Notes on a nanobody designed against a Nocardia SRPBCC family protein

The surface covered by the binder is a mostly greasy patch on an SRPBCC family protein from Nocardia, made of loops and the start of a helix. The binder is a nanobody, a single antibody domain that makes contact largely through three loops, CDR1 to CDR3. The structures and the binding effects described here are reasoned guesses from a structure prediction model; nothing was measured.

Target sequence: MTTFDKAQQYLRGGGVDPNAAVHAIAHRTVHATADTLYDVLSDLASWPAQVRPTISAMAVSGPIAAGTRFDWTQPGGTAHSTLAVVDPGREVSWHGRAMWFTVVHRNVITPGPDSTCTMTSEESMDGVGIRLLYPPAKLERELQAWLADFATAAERRSGRRAD
Starting nanobody: QVKLEESGGGLVQAGGSLRLSCAASERVGDFTFTAWFRQAPGAEREFVAVIFWLFNYTYYADSVKGRFTISRDNAKVTVYLQMNNLKREDTAVYFCAVIMFNPDSGSPFELFYWGQGTQVTVSS

Predicted structure:
């Protein structure tokens, strides 16, 4: 079974790579509906302009669905990713490669009261030296920044902010 | 600050070979990755190969695996990329990069240095 096939199995089973050298999970309350957050999260082409300006390039191979490939560039390099779970209002999850690392990334939305939701982001990274370059504490900080950027974008779209 | 100088690029016929060199201005430490990347016109820079100095671990992009070999000298100054059975799609500017880090930190310090690049052109 290939690395690609294993990553697909992990994501379809509701997890990331349990054997990866690095793992982190974070969550955040978002003051927007689950549907509003999902619209932001699933609109990959909009991320550079509307969510994370540090994304300098984004190329999406087709409609947003399981199996769709996307290549995107952040400081440090380009990731080559494949959507594995696309569940409207609930989840957008993918796996990919950046440099020599394999990355599995889940983003789950749980509806909450009063037009709020919780976004949970979970990520595993594996490859030679990853624990030295990307210890779990660094990955957790980056997930919190990721969650904050998506929350800000979703709250702006709904006209709500958590100041 | 580490300066990097690539050399060994040039024009070669398909099926031929070239050896690239990446020379650092000073010895690199054991907690260092040296990697090769390449960029074809109109494309994003893509990973080619990496060596981790401490463990002598190597890893290759699928597109070059079995054709390219990364290696290093004993003086810890130069990394080589031996490129065999070259194809037209290997035509690119090749860059070396050095990534240094502190293994003892929960927030490791990392430095990323790039060379200026060397052109490789593969003709029919």
């Amino acid at each position: 079974m290939t690395t690609f096939d294993k990553a697909q199995q992990y994501l379809r089973g509701g997890g990331v790579d349990p054997n990866a050298a690095v793992h982190a999970i974070a969550h955040r309350t978002v003051h927007a509906t689950a549907d509003t957050l999902y619209d932001v999260l699933s609109d990959l082409a909009s991320w550079p302009a509307q969510v994370r300006p540090t994304i300098s390039a984004m190329a999406v191979s087709g409609p947003i669905a399981a199996g769709t490939r996307f290549d995107w560039t952040q400081p440090g390099g380009t990731a080559h990713s494949t959507l594995a779970v696309v569940d409207p209002g609930r989840e957008v999850s993918w796996h990919g490669r950046a440099m020599w690392f394999t990355v599995v990334h889940r983003n789950v939305i749980t509806p909450g009261p009063d037009s709020t939701c919780t976004m949970t982001s979970e990520e595993s990274m594996d490859g030679v030296g990853i624990r030295l370059l990307y210890p779990p504490a660094k990955l957790e900080r980056e997930l919190q920044a990721w969650l904050a950027d998506f929350a800000t974008a979703a709250e702006r779209r709904s006209g709500r902010r958590a100041d | 600050q580490v300066k990097l100088e690539e050399s060994g690029g040039g024009l070669v016929q398909a099926g031929g070979s070239l050896r690239l060199s990446c020379a650092a201005s000073e010895r690199v430490g054991d907690f260092t990755f040296t990697a090769w990347f390449r960029q074809a016109p109109g494309a994003e820079r893509e990973f080619v190969a990496v060596i981790f100095w401490l463990f002598n671990y190597t890893y290759y992009a699928d597109s070059v695996k079995g054709r390219f070999t990364i290696s290093r000298d004993n003086a810890k100054v130069t990394v080589y990329l031996q490129m065999n059975n070259l194809k037209r799609e290997d035509t690119a500017v090749y860059f070396c990069a050095v990534i240094m880090f502190n293994p003892d930190s929960g927030s490791p310090f990392e430095l990323f240095y790039w060379g200026q690049g060397t052109q490789v052109t593969v003709s029919s």

Residues are numbered sequentially along each chain. In the starting model, the target's Trp100 was the centre of the patch, touched by the binder's Phe33 (CDR1), Val50 and Tyr59 (CDR2), Ile99 (CDR3) and Phe47 (framework). Phe33 also reached the target's Gly129 and Leu133. Phe52 in CDR2 and Phe101 in CDR3 lay against Leu132, Tyr57 against Val128, and Phe37 and Phe112 against the target's Met99. Mutations were tried on this working design, which was replaced whenever a variant was predicted to do better.

Y57I + P108Y — predicted call: better. This variant became the working design. Tyr57 had rested on the target's Val128, which Ile57 only grazed, though the binder's Tyr59 now reached that valine. In CDR3, Pro108 had brushed Leu133, while Tyr108 lay along Lys138. The broader tyrosine probably offered more surface to the lysine, but the two mutations were not separated.

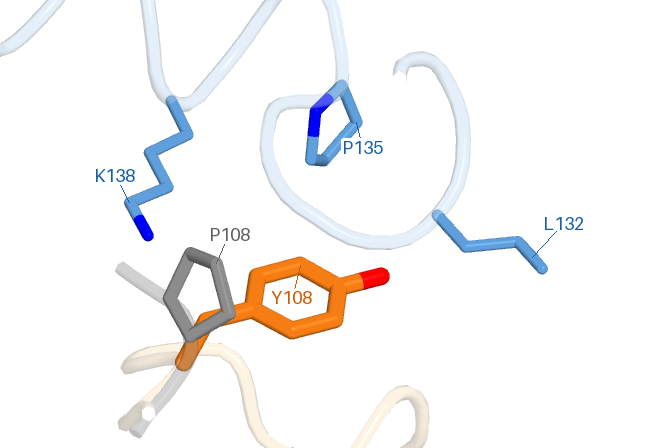
P108Y near the target's Leu132, Pro135 and Lys138 (blue), with the old side chain in gray, the new one in orange, and the old binder laid onto the new pose. Throughout, dashed lines are the polar contacts of just the one model drawn; the discussion ignores those that don't recur across predictions.

With F33Y + A35L, the binder was expected to bind far less tightly, and the working design stayed. Phe33 had sat on the target's Trp100 and Leu133, with Ala35 just touching Trp100. The model found no reliable placement for the variant. Tyrosine's polar hydroxyl may have suited this greasy spot poorly, or the bulkier Leu35 may have crowded it.

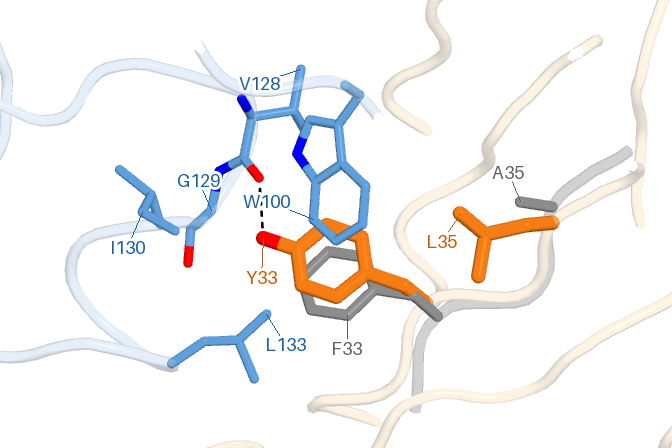
F33Y and A35L near the target's Trp100, Val128, Gly129, Ile130 and Leu133.

Under F31I + F33L, the predicted affinity of this binder moved downward, so the variant was dropped. Phe31 had made no lasting contact with the target, whereas Phe33 had covered Trp100 and Leu133. Neither replacement could be placed with confidence. Leucine is smaller than phenylalanine and has no ring, which may have left Trp100 poorly covered.

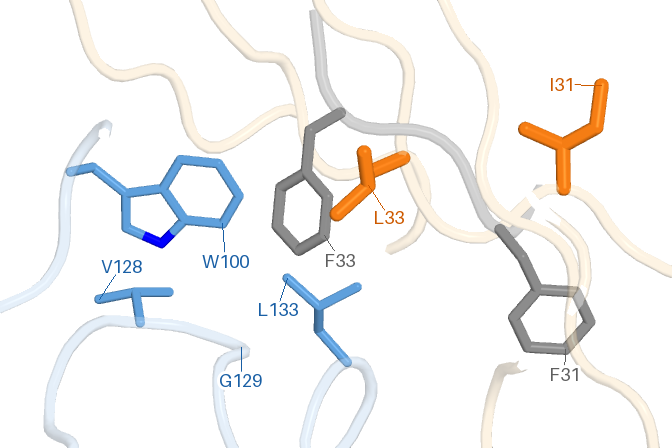
F31I and F33L near the target's Trp100, Val128, Gly129 and Leu133.

Basically, F33L pushed predicted binding sharply downward, and the working design was kept. Here the mutation stood alone, so the loss belonged to position 33. The contacts of Phe33 with the target's Trp100 and Leu133 gave way to a pose too uncertain to read. The likely reason is again the loss of an aromatic ring.

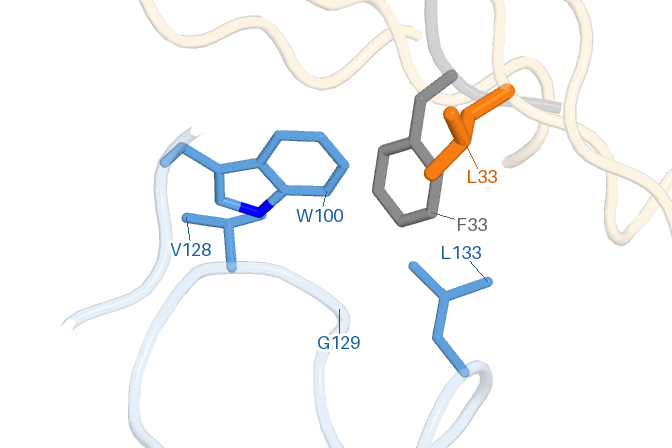
F33L near the target's Trp100, Val128, Gly129 and Leu133.

F33K + F101W — predicted call: far worse. The working design did not change. Phe33 had packed against the target's Trp100 and Leu133, and the binder's Phe101 against Leu132 and Leu133. With both replaced, the model could not settle the complex. A charged lysine among greasy side chains is a plausible culprit, though Trp101 may have contributed.

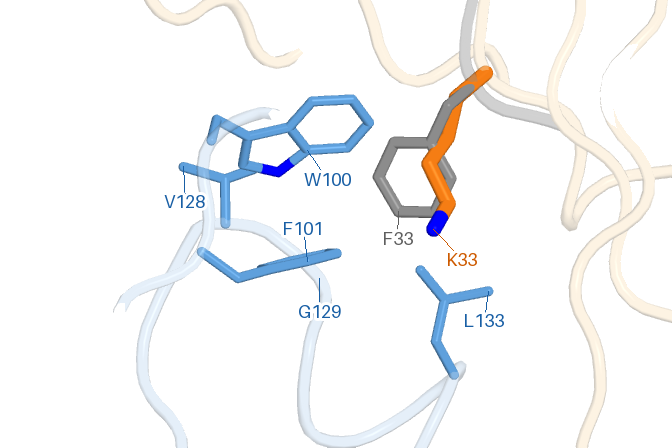
F33K near the target's Trp100, Phe101, Val128, Gly129 and Leu133, with the variant laid onto the earlier design's pose.

With Y108L + F112Y, the binder was expected to bind about as tightly as before, so the working design was retained. Leu108 touched the target's Leu133 and Pro135 as well as Lys138, where Tyr108 had met only Lys138. Phe112 had rested on Gly76 and the target's Met99, and Tyr112 kept no steady contact. The gain at one position may have offset the loss at the other.

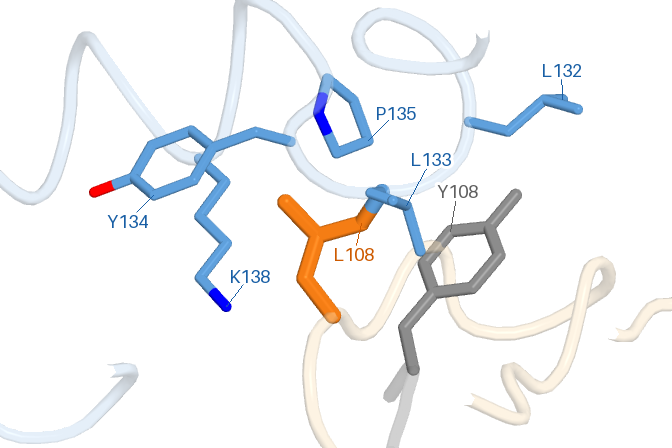
Y108L near the target's Leu132, Leu133, Tyr134, Pro135 and Lys138, with the old binder laid onto the new pose.

Under I99F + Y108N, the predicted affinity of this binder moved far downward, and the variant was set aside. Ile99 had lain against the target's Met99 and Trp100, and Tyr108 against Lys138. No trustworthy pose came back. Phenylalanine may have been too large for the space at 99, while the short, polar Asn108 offered less to pack with; the pair cannot be untangled.

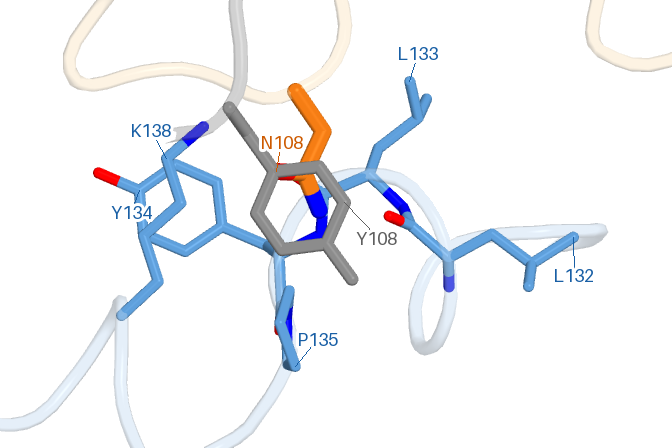
Y108N near the target's Leu132, Leu133, Tyr134, Pro135 and Lys138, with the variant laid onto the earlier design's pose.

Basically, V28N + N56G + F101R pushed predicted binding downward, leaving the working design in place. Val28 and Asn56 had no steady contact to lose. The binder's Phe101 had packed on Leu132 and Leu133, so putting a charged arginine there is the likelier source of trouble. The variant's own contacts were too uncertain to confirm this.

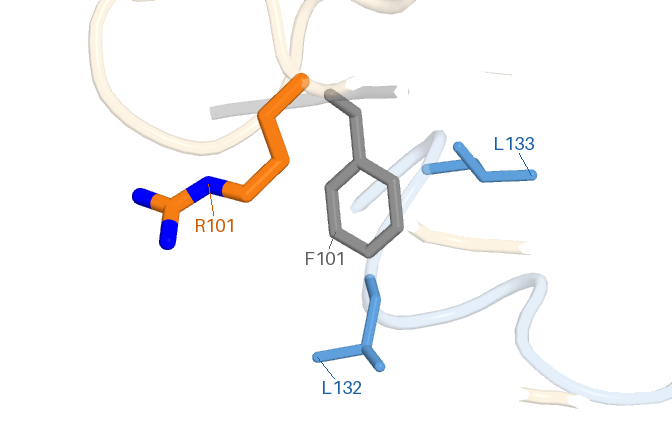
F101R near the target's Leu132 and Leu133, with the variant laid onto the earlier design's pose.

F33M + V50W + F52V — predicted call: far worse. The working design stood. Phe33 and Val50 had both pressed on the target's Trp100, with Phe33 also on Leu133 and Phe52 on Leu132. Three neighbouring parts of the greasy contact changed size at once, and the model lost its grip on the pose. Which change mattered most cannot be told.

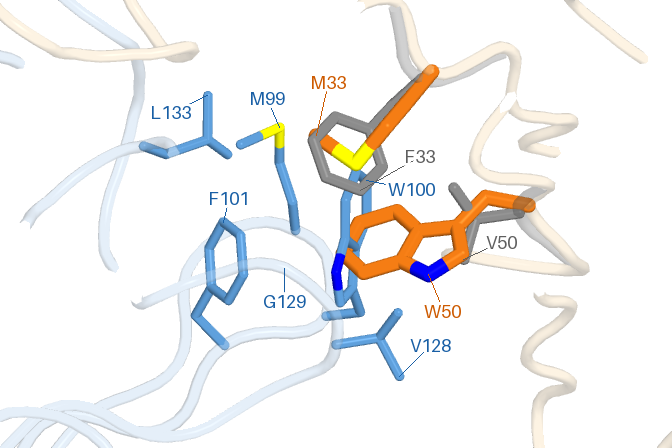
F33M and V50W near the target's Met99, Trp100, Phe101, Val128, Gly129 and Leu133, with the variant laid onto the earlier design's pose.

With S107D + Y108G, the binder was expected to bind more tightly, and this variant became the working design. Ser107 had made no steady contact. Asp107 formed a salt bridge with the target's Arg141, and its backbone hydrogen-bonded to Lys138. Gly108 merely grazed the helix where Tyr108 had packed on Lys138, and Phe112 lost Gly76. An acid facing two basic residues plausibly outweighed those losses.

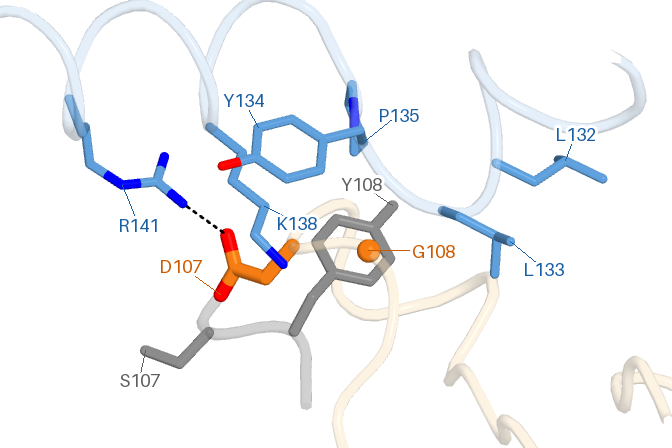
S107D and Y108G near the target's Leu132, Leu133, Tyr134, Pro135, Lys138 and Arg141.

Under D30N + E110L + F112L, the predicted affinity of this binder moved upward, and the variant was carried forward. The contacts do not explain why. Positions 30 and 110 had no steady contact before or after, and Leu112 only skimmed Gly76 where Phe112 had packed on the target's Met99.

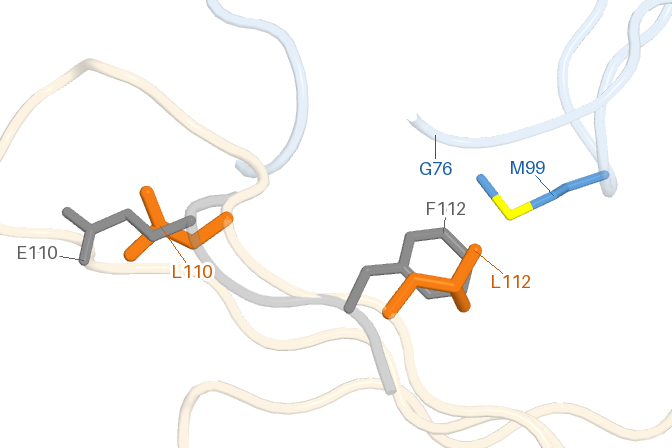
E110L and F112L near the target's Gly76 and Met99.

Basically, F33L + G108Y pushed predicted binding sharply downward, so the working design remained. Leu33 still touched the target's Trp100 and Leu133 but lost Gly129. Tyr108 packed on Pro135 and Lys138, and its backbone hydrogen-bonded to Lys138. Meanwhile Ile99 let go of Trp100 and Leu133, and Asp107 lost its backbone bond to Lys138. The smaller Leu33 probably did the harm, as it had when tested alone.

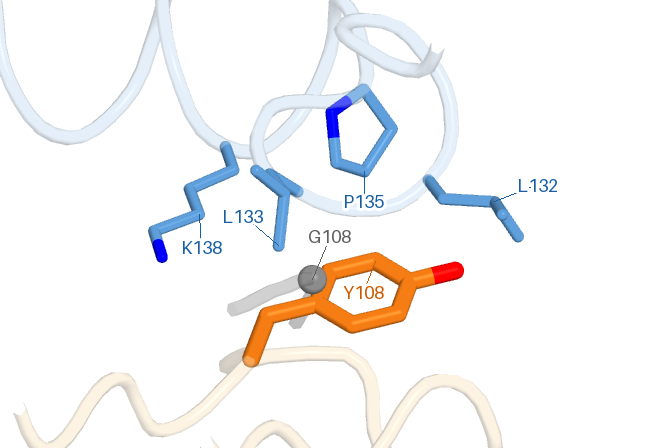
G108Y near the target's Leu132, Leu133, Pro135 and Lys138.

I99R + G106Y — predicted call: far worse. The working design was unchanged. Ile99 had packed on the target's Met99, Trp100 and Leu133, while Arg99 ended up close to Lys138, like charge near like. Tyr106 only grazed Arg141 and Glu142. The pose shifted, and the binder's Phe101 lost both Leu132 and Leu133. Charge repulsion is a reasonable part of the explanation.

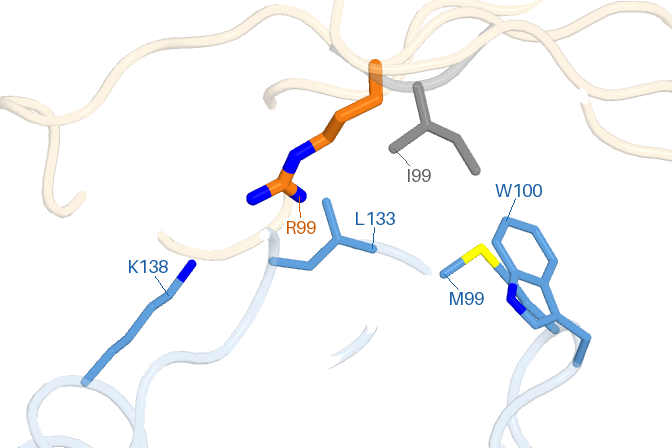
I99R near the target's Met99, Trp100, Leu133 and Lys138.

With I99M, the binder was expected to bind more tightly, and the variant became the working design. The binder's Met99 packed on Gly76, giving up the target's Met99, Trp100 and Leu133. The pose shifted too: Thr32 reached Leu133, Phe33 gained the target's Met99 while losing Gly129, and Ala35 met Trp100. Methionine's flexible chain may have allowed this closer fit around its neighbours.

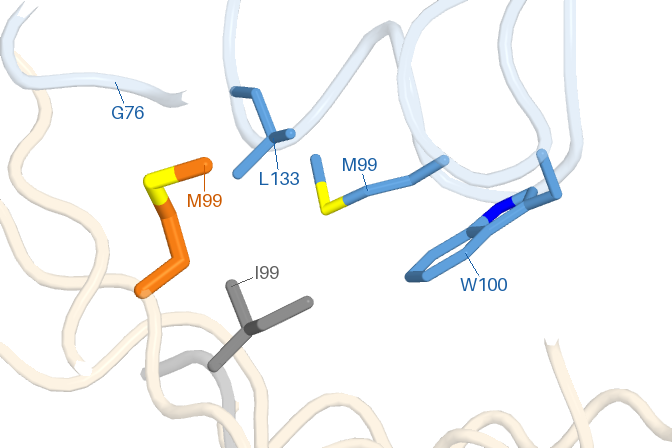
I99M near the target's Gly76, Met99, Trp100 and Leu133.

Under F33R + F52T, the predicted affinity of this binder moved far downward, and the variant was discarded. Phe33 had covered the target's Met99, Trp100 and Leu133, and Phe52 had touched Trp100, Val128, Gly129, Leu132 and Leu133. No dependable pose emerged. A charged side chain and a small polar one were probably poor substitutes for two aromatic rings on a greasy surface.

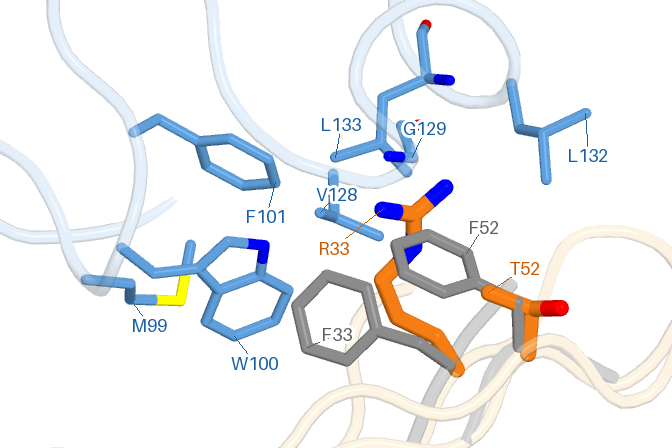
F33R and F52T near the target's Met99, Trp100, Phe101, Val128, Gly129, Leu132 and Leu133, with the variant laid onto the earlier design's pose.

Basically, F101R + G108Y pushed predicted binding upward, and the variant replaced the working design. The binder's Phe101 had packed on Lys138, whereas Arg101 barely met Leu132. The side chain of Tyr108 hydrogen-bonded to the backbone of Leu133 and packed on Lys138, and its backbone kept the bond to Lys138 that Gly108 had made. Asp107 added a salt bridge with Lys138. These new polar contacts probably helped, though the mutations were not tested apart.

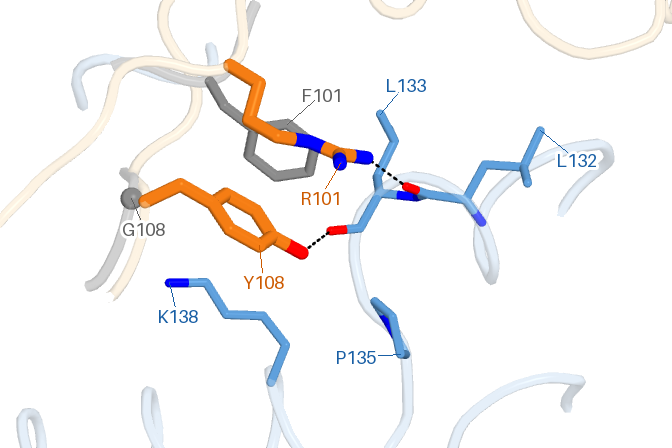
F101R and G108Y near the target's Leu132, Leu133, Pro135 and Lys138.

L54I + D107N — predicted call: worse. The working design was kept. Residue 54 grazed Leu132 before and after. Asp107 had held salt bridges with Lys138 and Arg141, and the uncharged Asn107 only brushed them and Glu142. Phe52 also lost Val128 and Leu133. Loss of the negative charge is the likeliest reason.

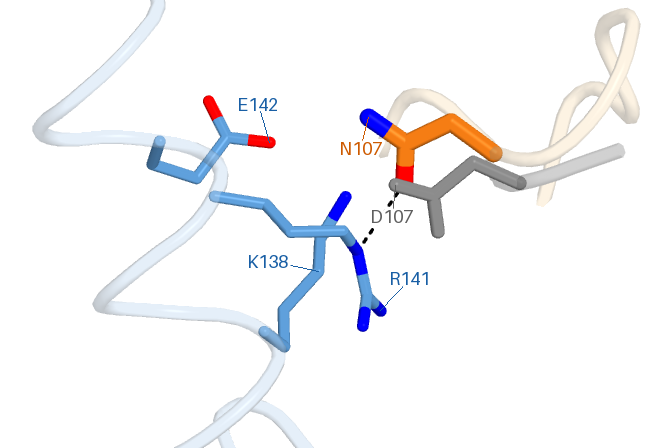
D107N near the target's Lys138, Arg141 and Glu142.

The best design overall was therefore the variant that brought in Arg101 and Tyr108, predicted to bind far more tightly than the starting nanobody.

Final nanobody: QVKLEESGGGLVQAGGSLRLSCAASERVGNFTFTAWFRQAPGAEREFVAVIFWLFNITYYADSVKGRFTISRDNAKVTVYLQMNNLKREDTAVYFCAVMMRNPDSGDYFLLLYWGQGTQVTVSS

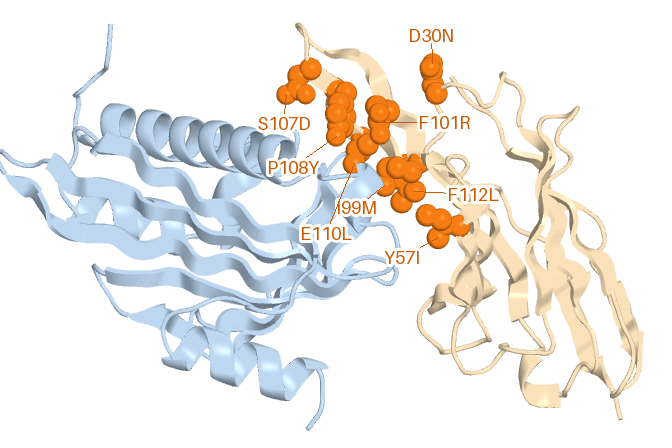
The whole final complex, with the target in pale blue, the binder in pale orange, and the side chains that differ from the start as orange spheres.

For this target, the predictions favor a greasy, aromatic centre with an acid at its edge. Phe33 on the target's Trp100 and Leu133 is the clearest requirement: leucine failed there even alone, and tyrosine, methionine, lysine and arginine all lost in combination with other mutations. Val50 and Phe52 support the same patch and look worth keeping, but they were changed only alongside Phe33. At position 99, methionine is favored on its own evidence, while phenylalanine and arginine lost in company. Asp107 suits the basic pair Lys138 and Arg141, and its neutral replacement fared worse, though alongside L54I. Position 108 is more forgiving: tyrosine, leucine and glycine all appeared in variants that held or gained, and Tyr108 adds contacts to the helix in the final model. Arg101 is unsettled, having lost in one combination and gained in another. Leu110 and Leu112 arrived together in a favored variant, and in the final model their backbones bond to Gly76 and Pro75, so they are reasonable to keep. What to avoid is polar, charged or undersized side chains at position 33, and positive charge at position 99, near Lys138.